The starting design is an antibody Fv that sits against loops of a flavin reductase from Micromonosporaceae, whose sequence here may cover only one domain. All structures and effects on binding are computed, so they are plausible guesses rather than measurements.

Target: MRDGGLRSNTATGPGGGVLIPRTDHLPARPSWDCLVCERSWPCANAREQLAVQYARFPSGLAIYMVSTMYDAVEDLTAQGAPTPADLYERFLAWIA

Starting design: VH: QVQLQQSGPRLVRPSQTLSLTCAISGDSITAEKNRWSWIRQSPSRGLEWLGRTLYHERWLNDYAVSVKSRITVNPDTSRNQFTLQLNSVTPEDTALYYCARSVFGGNNLEIWGQGTLVTVSS VL: QSALTQPASVSGSPGQSITISCTGTSSDIGEYDEVSWYQQHPDKAPKVLLYEVSKRASGVSSRFSGSKSGNTASLTISGLQAEDQADYHCSSLSEDDAYVFGGGTKLTVL

The two are predicted to dock like this:
Amino acid sequence: MRDGGLRSNTATGPGGGVLIPRTDHLPARPSWDCLVCERSWPCANAREQLAVQYARFPSGLAIYMVSTMYDAVEDLTAQGAPTPADLYERFLAWIA
Amino acid sequence: QVQLQQSGPRLVRPSQTLSLTCAISGDSITAEKNRWSWIRQSPSRGLEWLGRTLYHERWLNDYAVSVKSRITVNPDTSRNQFTLQLNSVTPEDTALYYCARSVFGGNNLEIWGQGTLVTVSS
Amino acid sequence: QSALTQPASVSGSPGQSITISCTGTSSDIGEYDEVSWYQQHPDKAPKVLLYEVSKRASGVSSRFSGSKSGNTASLTISGLQAEDQADYHCSSLSEDDAYVFGGGTKLTVL
Repeated sequence: MRDGGLRSNTATGPGGGVLIPRTDHLPARPSWDCLVCERSWPCANAREQLAVQYARFPSGLAIYMVSTMYDAVEDLTAQGAPTPADLYERFLAWIA
Repeated sequence: QVQLQQSGPRLVRPSQTLSLTCAISGDSITAEKNRWSWIRQSPSRGLEWLGRTLYHERWLNDYAVSVKSRITVNPDTSRNQFTLQLNSVTPEDTALYYCARSVFGGNNLEIWGQGTLVTVSS
Repeated sequence: QSALTQPASVSGSPGQSITISCTGTSSDIGEYDEVSWYQQHPDKAPKVLLYEVSKRASGVSSRFSGSKSGNTASLTISGLQAEDQADYHCSSLSEDDAYVFGGGTKLTVL
């Protein structure tokens, strides 16, 4: 698994097909900064692209982002660092 | 030693496309953490970052809002270089153009080309 | 309309310390610790001095130091020397662009 990139796990989308999250703005690990714009991921562009992709499957986006948040917590609390205070706002609050 | 060598025309007519090339020596354009930018400098607007390209499994681009509709940054892996294309230029695009390298994480432009003065005029 | 504001000029005498300010907003300098400073001599490309607010680039003298408070970053040059006479530019990550620059400050060494 290369450093940086979206999770390989997918959820079944509308119509029964596999919905693979897609954005050009990918997270780097373990920092969770965007590989393209270097802002905290999900950056504004990643949020927009994912929201458009999941417009007809918003529960799928929520599930994906919760899973992603747990990956981020694992990385960001490595070596005893405290849990970031902004996780809900960062990963979930922007989801409609 | 990493060096960036610029080339391209110094005079471009309005409405045409400005095209500049930055050749890389001492490093690979596909080095995954490297970012390859174009910046310009004019007396009226100072330094302006225009955009960059980077390689991560595929080529990705990041462009400044002010030029996003007109800019393309193209990598050329066979020649180890990257180009700037800026479409529909006007005299306001007259500037000293630089290419530069940054490394992911530091967000600083650590290596710069020599600069190319481009005049947009009839 | 630069997103970052710098004084147009500053001056100092050899041996003195000077400080150049760079003021942005809560959405650039305030939010991110991605402030860089560049030195540019006449007819030369900019050269990075500091990045991540206070980290010196390789080969840069410890006379150059950086700090940030709120929405204002500062470059301090101690022990001012004649060769420090140059233009100085700050930059930051912003909400929209990877780099936004200040308008630049001309430092004159008297």

Binder residues carry H: for the heavy chain or L: for the light chain and are numbered sequentially along each; target residues have no prefix. The interface centers on the loop from Leu35 to Arg39. H:Arg35 and H:Arg52 hydrogen-bond to its backbone, CDR-H3 gathers around Glu38, and the light chain meets Arg39. On another loop, Asp24 forms a salt bridge with H:Arg58. Each step modifies the parent sequence, meaning the best design so far.

The first step swaps H:glutamate 32 to threonine, at a CDR-H1 position with no consistent target contact. The variant is predicted to bind worse. It has no reliable pose, and the contacts do not explain the loss, so the glutamate stays.

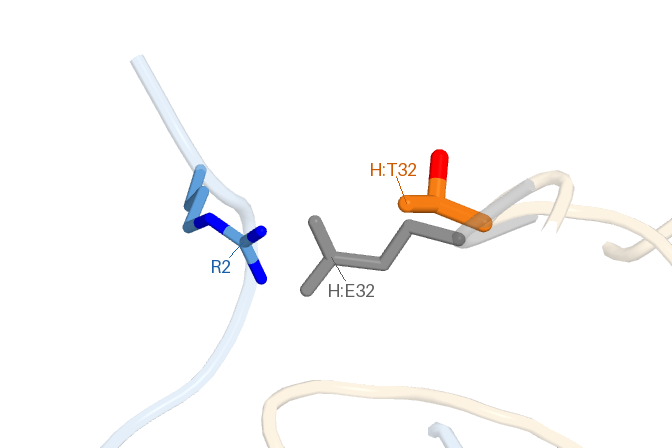
H:glutamate 32 to threonine near Arg2, with the old side chain gray, the new one orange and the target blue. Here and below, any dashes link polar atoms that lie close in one sampled model; the description keeps to bonds found in a majority of the models.

Next comes L:leucine 93 to tyrosine in CDR-L3, where the leucine rests against Arg39. This swap is expected to reduce affinity and is dropped. The binder can no longer be placed with confidence, perhaps because a rigid aromatic ring is too bulky beside the target loop.

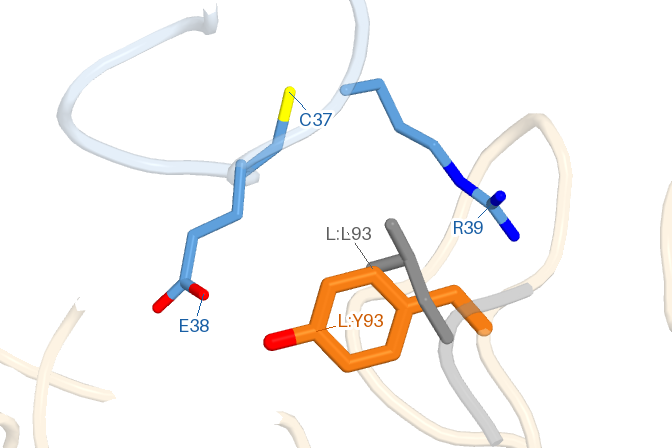
L:leucine 93 to tyrosine, with Cys37, Glu38 and Arg39.

In CDR-H2, H:arginine 52 to lysine changes a residue that bonds to the Val36 backbone and forms a salt bridge with Glu38. The result is predicted to bind better and becomes the parent sequence. Lysine gives up the salt bridge but keeps the hydrogen bond and lies against Val36. Elsewhere, H:His56 meets Asp3, H:Arg58 bonds to the Thr23 backbone, and L:Leu93 trades its packing against Arg39 for a hydrogen bond from its own backbone. The slimmer donor may let neighboring residues settle more comfortably.

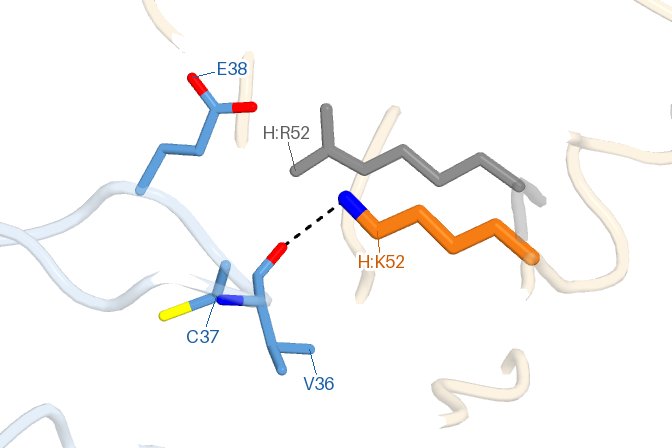
H:arginine 52 to lysine, with Val36, Cys37 and Glu38.

The following step combines H:leucine 60 to tyrosine with H:phenylalanine 104 to arginine. The leucine, in CDR-H2, touches Asp24, Leu26 and Val36; the phenylalanine, in CDR-H3, touches Ala28, Leu35 and Glu38. Together the swaps are predicted to be severely damaging, and no dependable pose emerges. Bringing polar or charged groups to partly nonpolar surfaces may spoil the fit, though either swap could be responsible.

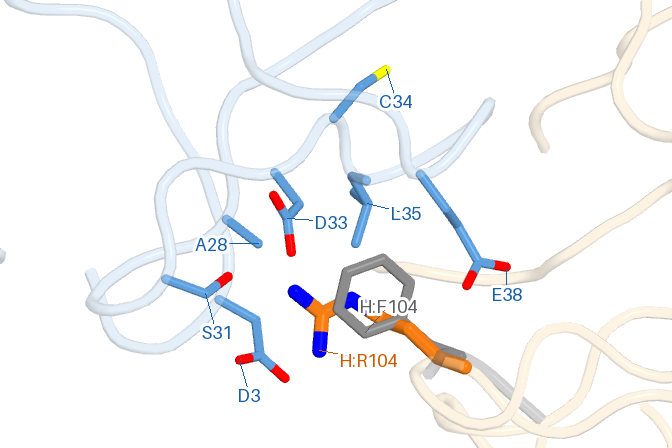
H:phenylalanine 104 to arginine, with target residues including Ala28, Leu35 and Glu38.

In CDR-L1, L:serine 27 to alanine removes the hydroxyl from a residue whose backbone hydrogen-bonds to Arg39. Predicted binding is essentially unchanged, and the parent sequence stands. Alanine makes the same bond, which requires no particular side-chain group.

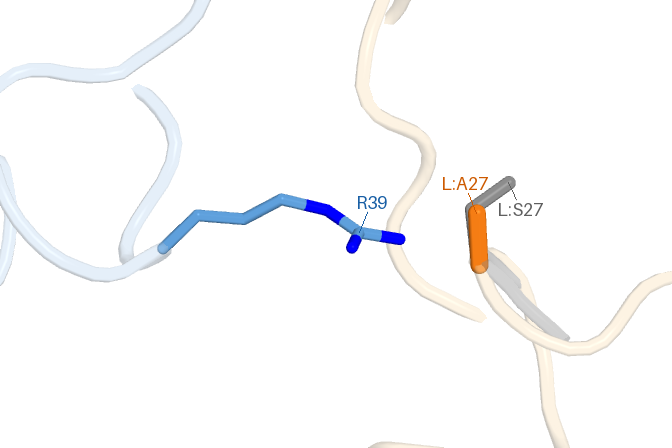
L:serine 27 to alanine beside Arg39.

Another step pairs H:phenylalanine 104 to leucine with L:serine 94 to phenylalanine. The original ring lies against Ala28, Leu35 and Glu38, while the CDR-L3 serine only grazes Arg39. This variant is predicted to bind worse. H:Leu104 retains just the Glu38 contact, and L:Phe94 still only grazes Arg39; H:His56 also leaves Asp3, and L:Ser27 loses its bond. A smaller packing surface at H:104 could contribute, but the pair's effects cannot be separated.

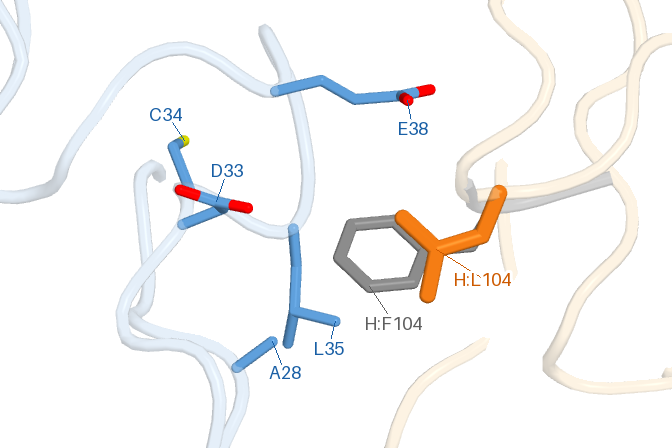
H:phenylalanine 104 to leucine, with Ala28, Asp33, Cys34, Leu35 and Glu38.

Swapping H:lysine 52 to tryptophan replaces the side chain that lies against Val36 and bonds to its backbone. Affinity is expected to fall sharply, so lysine stays. No convincing pose is found. Arginine and lysine are both flexible and positive, and a broad, neutral ring probably cannot reach the backbone as they do.

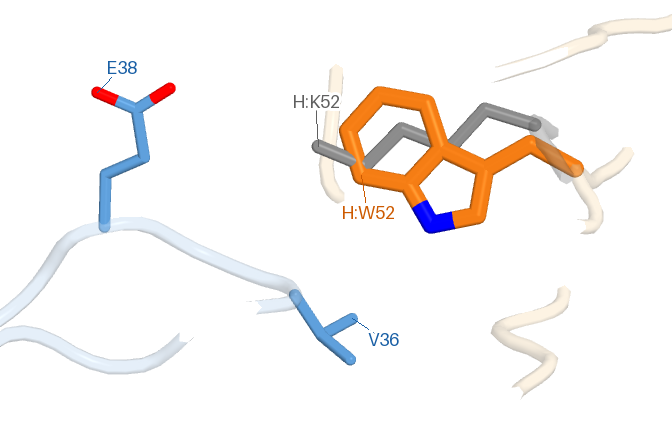
H:lysine 52 to tryptophan, with Val36 and Glu38.

With L:serine 94 to lysine, a positive charge arrives at a position that only brushes Arg39. The swap is predicted to be tolerated, without a gain, and is not kept. Lysine remains at the fringe, which may explain the indifference, although L:Ser27 loses its bond to Arg39.

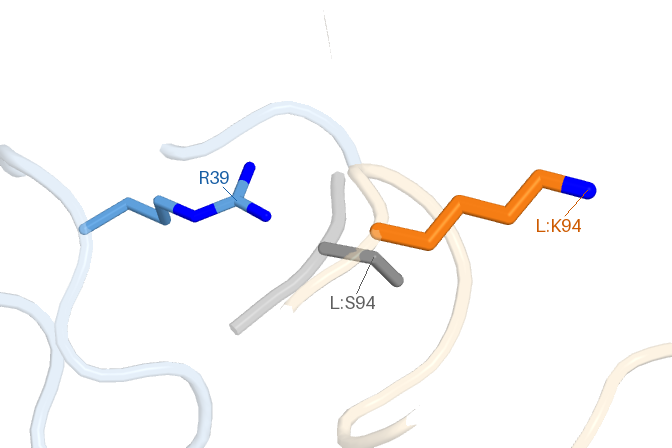
L:serine 94 to lysine beside Arg39.

The swap of L:serine 27 to arginine revisits the residue making that backbone bond to Arg39. The variant is predicted to bind about as well as the parent sequence, which is retained. Arginine makes only glancing contact with Arg39, suggesting that the bond contributes little.

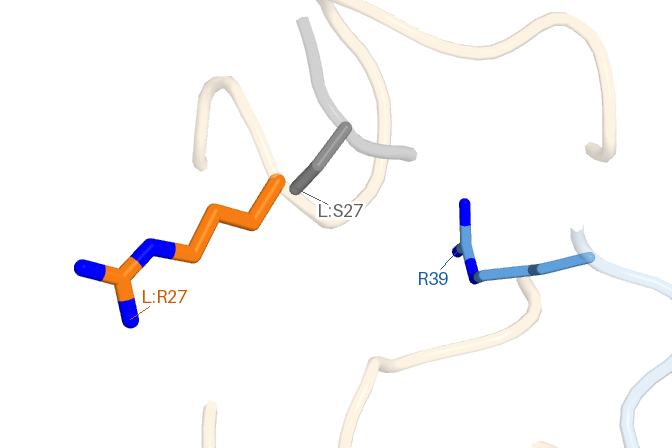
L:serine 27 to arginine beside Arg39.

Next, H:phenylalanine 104 to asparagine exchanges the ring touching Ala28, Leu35 and Glu38 for a small amide. This is expected to reduce affinity. Asparagine finds no lasting contact and H:His56 leaves Asp3, though H:Asp62 gains a hydrogen bond to His25. Because the swap is made alone, it gives clearer evidence that H:104 benefits from a large nonpolar surface.

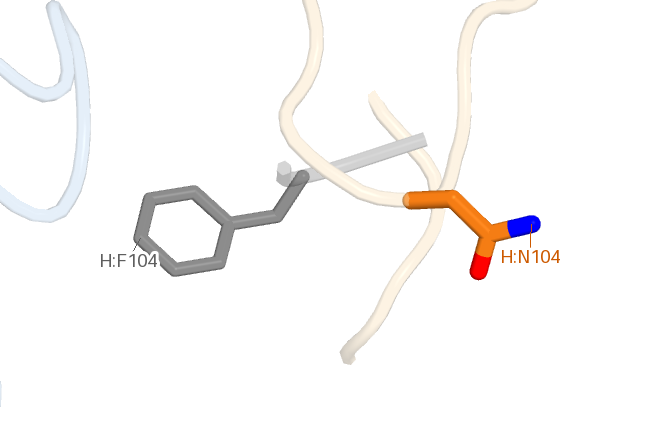
H:phenylalanine 104 to asparagine, with the old binder laid onto the new pose and no target residue in drawing range.

Back in CDR-H2, H:leucine 54 to arginine alters a residue nestled against Leu35. The variant is predicted to bind far worse and cannot be reliably positioned. Leucine against leucine is a natural hydrophobic match, whereas arginine would probably have to shed water with little compensation for its charge.

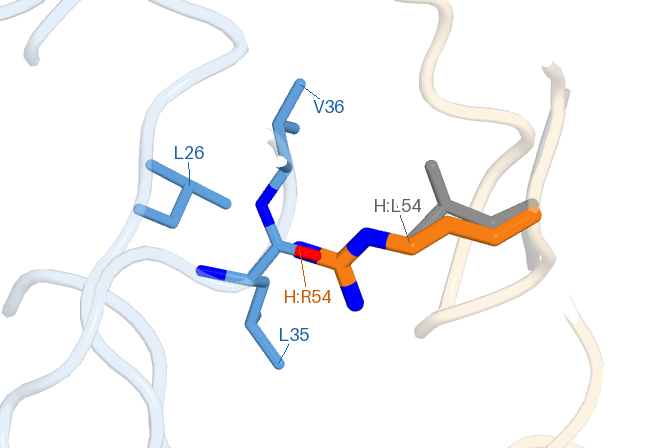
H:leucine 54 to arginine laid onto the earlier pose, with Leu26, Leu35 and Val36.

The next step joins H:asparagine 107 to phenylalanine with L:aspartate 96 to glutamate. The CDR-H3 asparagine touches Glu38 and hydrogen-bonds to it, while the CDR-L3 aspartate just reaches Asn45. The pair is expected to enhance affinity, and both swaps enter the parent sequence. H:Phe107 lies against Glu38 without the hydrogen bond, and L:Glu96 still only skims Asn45. H:His56 leaves Asp3, but L:Glu34 gains a salt bridge with Arg39. Broader packing and this new charge pair may explain the gain, though neither swap can be credited alone.

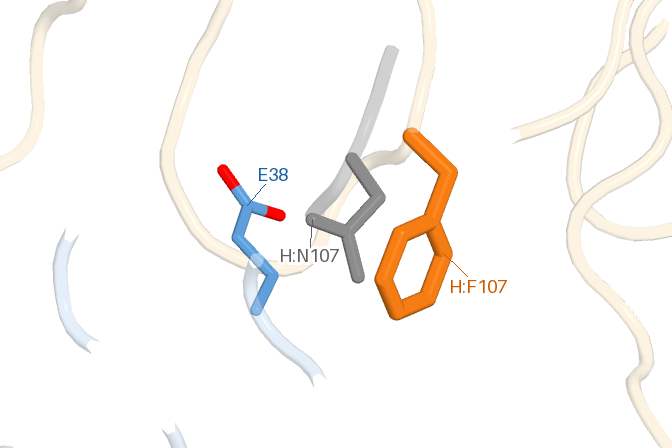
H:asparagine 107 to phenylalanine beside Glu38.

In CDR-H1, H:arginine 35 to tyrosine replaces a hydrogen-bond donor to the backbone of the target's Leu35. The swap is predicted to be highly damaging, leaving no trustworthy pose. Tyrosine can also donate a hydrogen bond, but it probably lacks the flexibility or charge needed here.

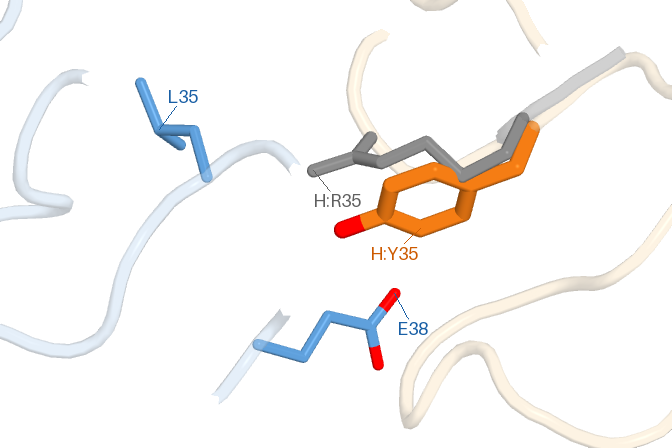
H:arginine 35 to tyrosine laid onto the earlier pose, with Leu35 and Glu38.

Then H:histidine 56 to leucine is tried with H:glycine 106 to asparagine. The CDR-H2 histidine leans on Leu35, and the CDR-H3 glycine lightly touches Glu38. Little change in affinity is expected, and neither swap is kept. H:Leu56 still meets Leu35, while H:Asn106 has no stable partner. In a shifted pose, H:Lys52 gains a salt bridge with Glu38 and H:Leu54 meets Val36, but H:Lys52 and H:Asp62 stop packing against Val36 and the H:Asn61 backbone loses a bond to Asp24. Gains and losses may roughly cancel.

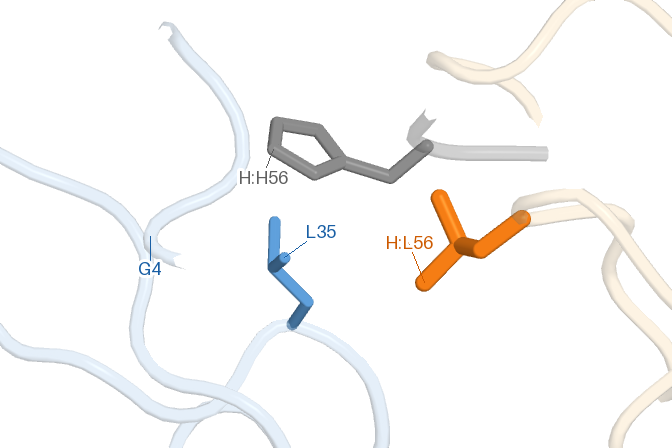
H:histidine 56 to leucine, with Gly4 and Leu35.

Another pair is H:arginine 58 to tryptophan and L:glutamate 34 to glutamine. The CDR-H2 arginine bonds to the Thr23 backbone and pairs with Asp24, while the CDR-L1 glutamate pairs with Arg39. This design is predicted to bind worse. Both salt bridges disappear as the pose moves, leaving H:Trp58 in faint contact with Asp24 and L:Gln34 with Glu38. New bridges from H:Lys52 to Glu38 and H:Glu57 to Arg2 apparently fail to compensate, but each swap's share is unknown.

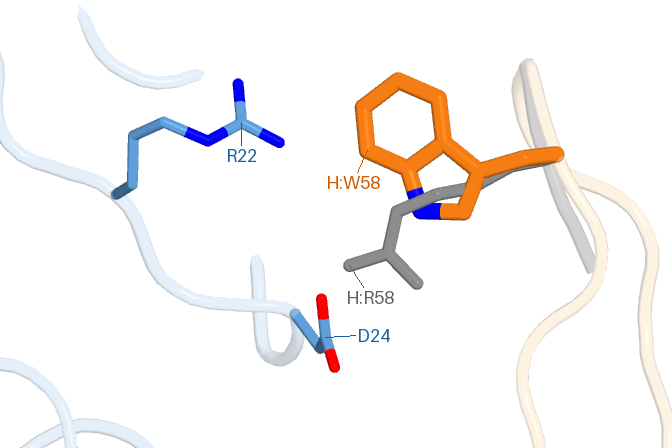
H:arginine 58 to tryptophan near Arg22 and Asp24, with the old binder laid onto the new pose.

A further step combines H:leucine 60 to lysine with L:glutamate 34 to tryptophan, changing the residue that spans Asp24, Leu26 and Val36 and the charge partner of Arg39. These swaps are expected to reduce affinity greatly. The binder shifts, with H:Lys60 touching only Val36 and L:Trp34 resting on Arg39 without a salt bridge. Lost hydrophobic packing, lost charge pairing or both may outweigh the new contacts, which again include H:Lys52 with Glu38.

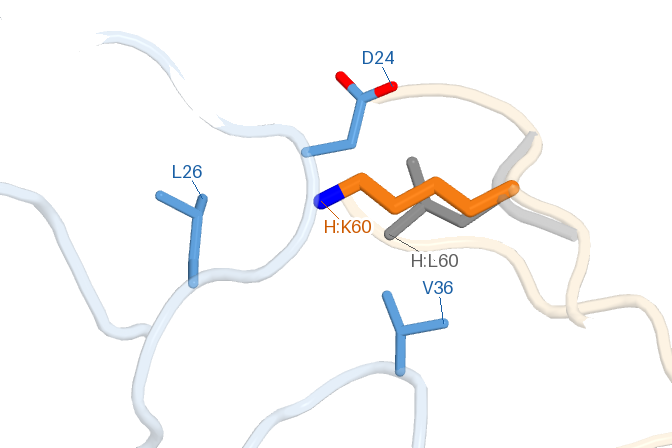
H:leucine 60 to lysine near Asp24, Leu26 and Val36, with the old binder laid onto the new pose.

In CDR-L3, L:leucine 93 to glutamine changes a residue that now engages Arg39 through its backbone. The swap is predicted to be advantageous and is carried forward. Glutamine keeps that bond, adds another to the Cys37 backbone, and fits against Cys37 and Arg39. Farther away, H:Asp62 bonds to His25, H:Lys68 pairs with Glu48, and the L:Glu96 backbone bonds to Asn45, while H:Phe104 withdraws from Ala28 and Leu35. A flexible amide seems able to satisfy the loop backbone where the tyrosine tried earlier may have been too bulky.

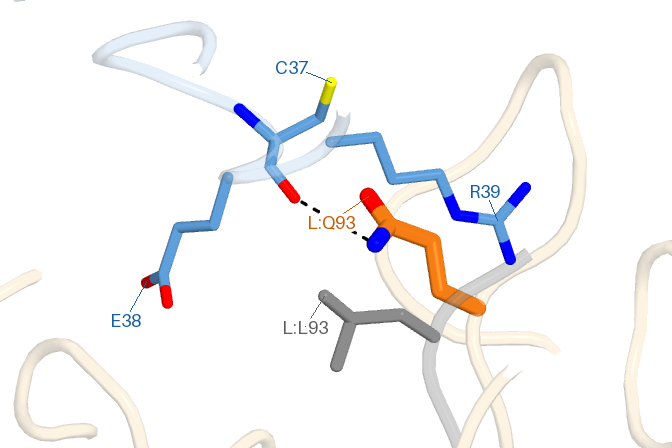
L:leucine 93 to glutamine, with Cys37, Glu38 and Arg39.

The best design overall carries H:arginine 52 to lysine, H:asparagine 107 to phenylalanine, L:leucine 93 to glutamine and L:aspartate 96 to glutamate. It is predicted to bind far better than the start, with moderate confidence in the modelled interface.

Final design: VH: QVQLQQSGPRLVRPSQTLSLTCAISGDSITAEKNRWSWIRQSPSRGLEWLGKTLYHERWLNDYAVSVKSRITVNPDTSRNQFTLQLNSVTPEDTALYYCARSVFGGFNLEIWGQGTLVTVSS VL: QSALTQPASVSGSPGQSITISCTGTSSDIGEYDEVSWYQQHPDKAPKVLLYEVSKRASGVSSRFSGSKSGNTASLTISGLQAEDQADYHCSSQSEEDAYVFGGGTKLTVL

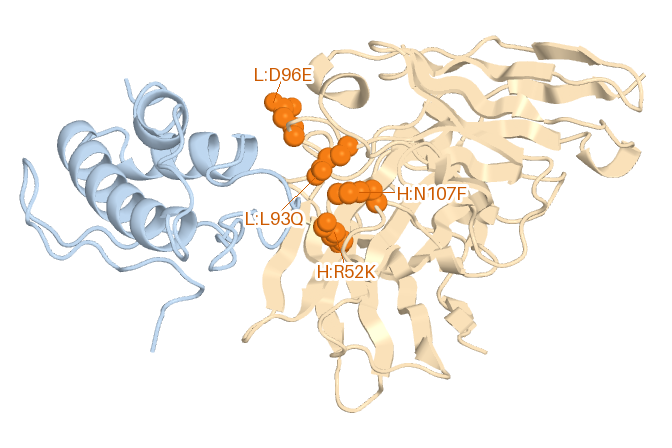
The whole final complex, with the target pale blue, the binder pale orange and the side chains that differ from the start as orange spheres.

For this target, the predictions favor flexible hydrogen-bond donors facing the backbone from Leu35 to Cys37: arginine at H:35, lysine at H:52 and glutamine at L:93. Around them they favor nonpolar packing, with leucines at H:54 and H:60 against Leu35 and Val36, and phenylalanines at H:104 and H:107 against Glu38. Opposite charges complete the site, with H:Arg58 facing Asp24 and L:Glu34 facing Arg39. The evidence for H:58, H:60, H:107 and L:34 comes only from paired swaps, as does that for L:Glu96, which ends up near the like charge of Glu48.

L:27 appears permissive, and L:94 accepts lysine, though neither offers a predicted gain. The predictions argue against aromatic rings in place of the backbone donors, polar or charged groups in place of the nonpolar contacts, and removal of the charge partners of Asp24 and Arg39. They also favor glutamate over threonine at H:32, a reminder that a residue without a clear contact is not always free to change.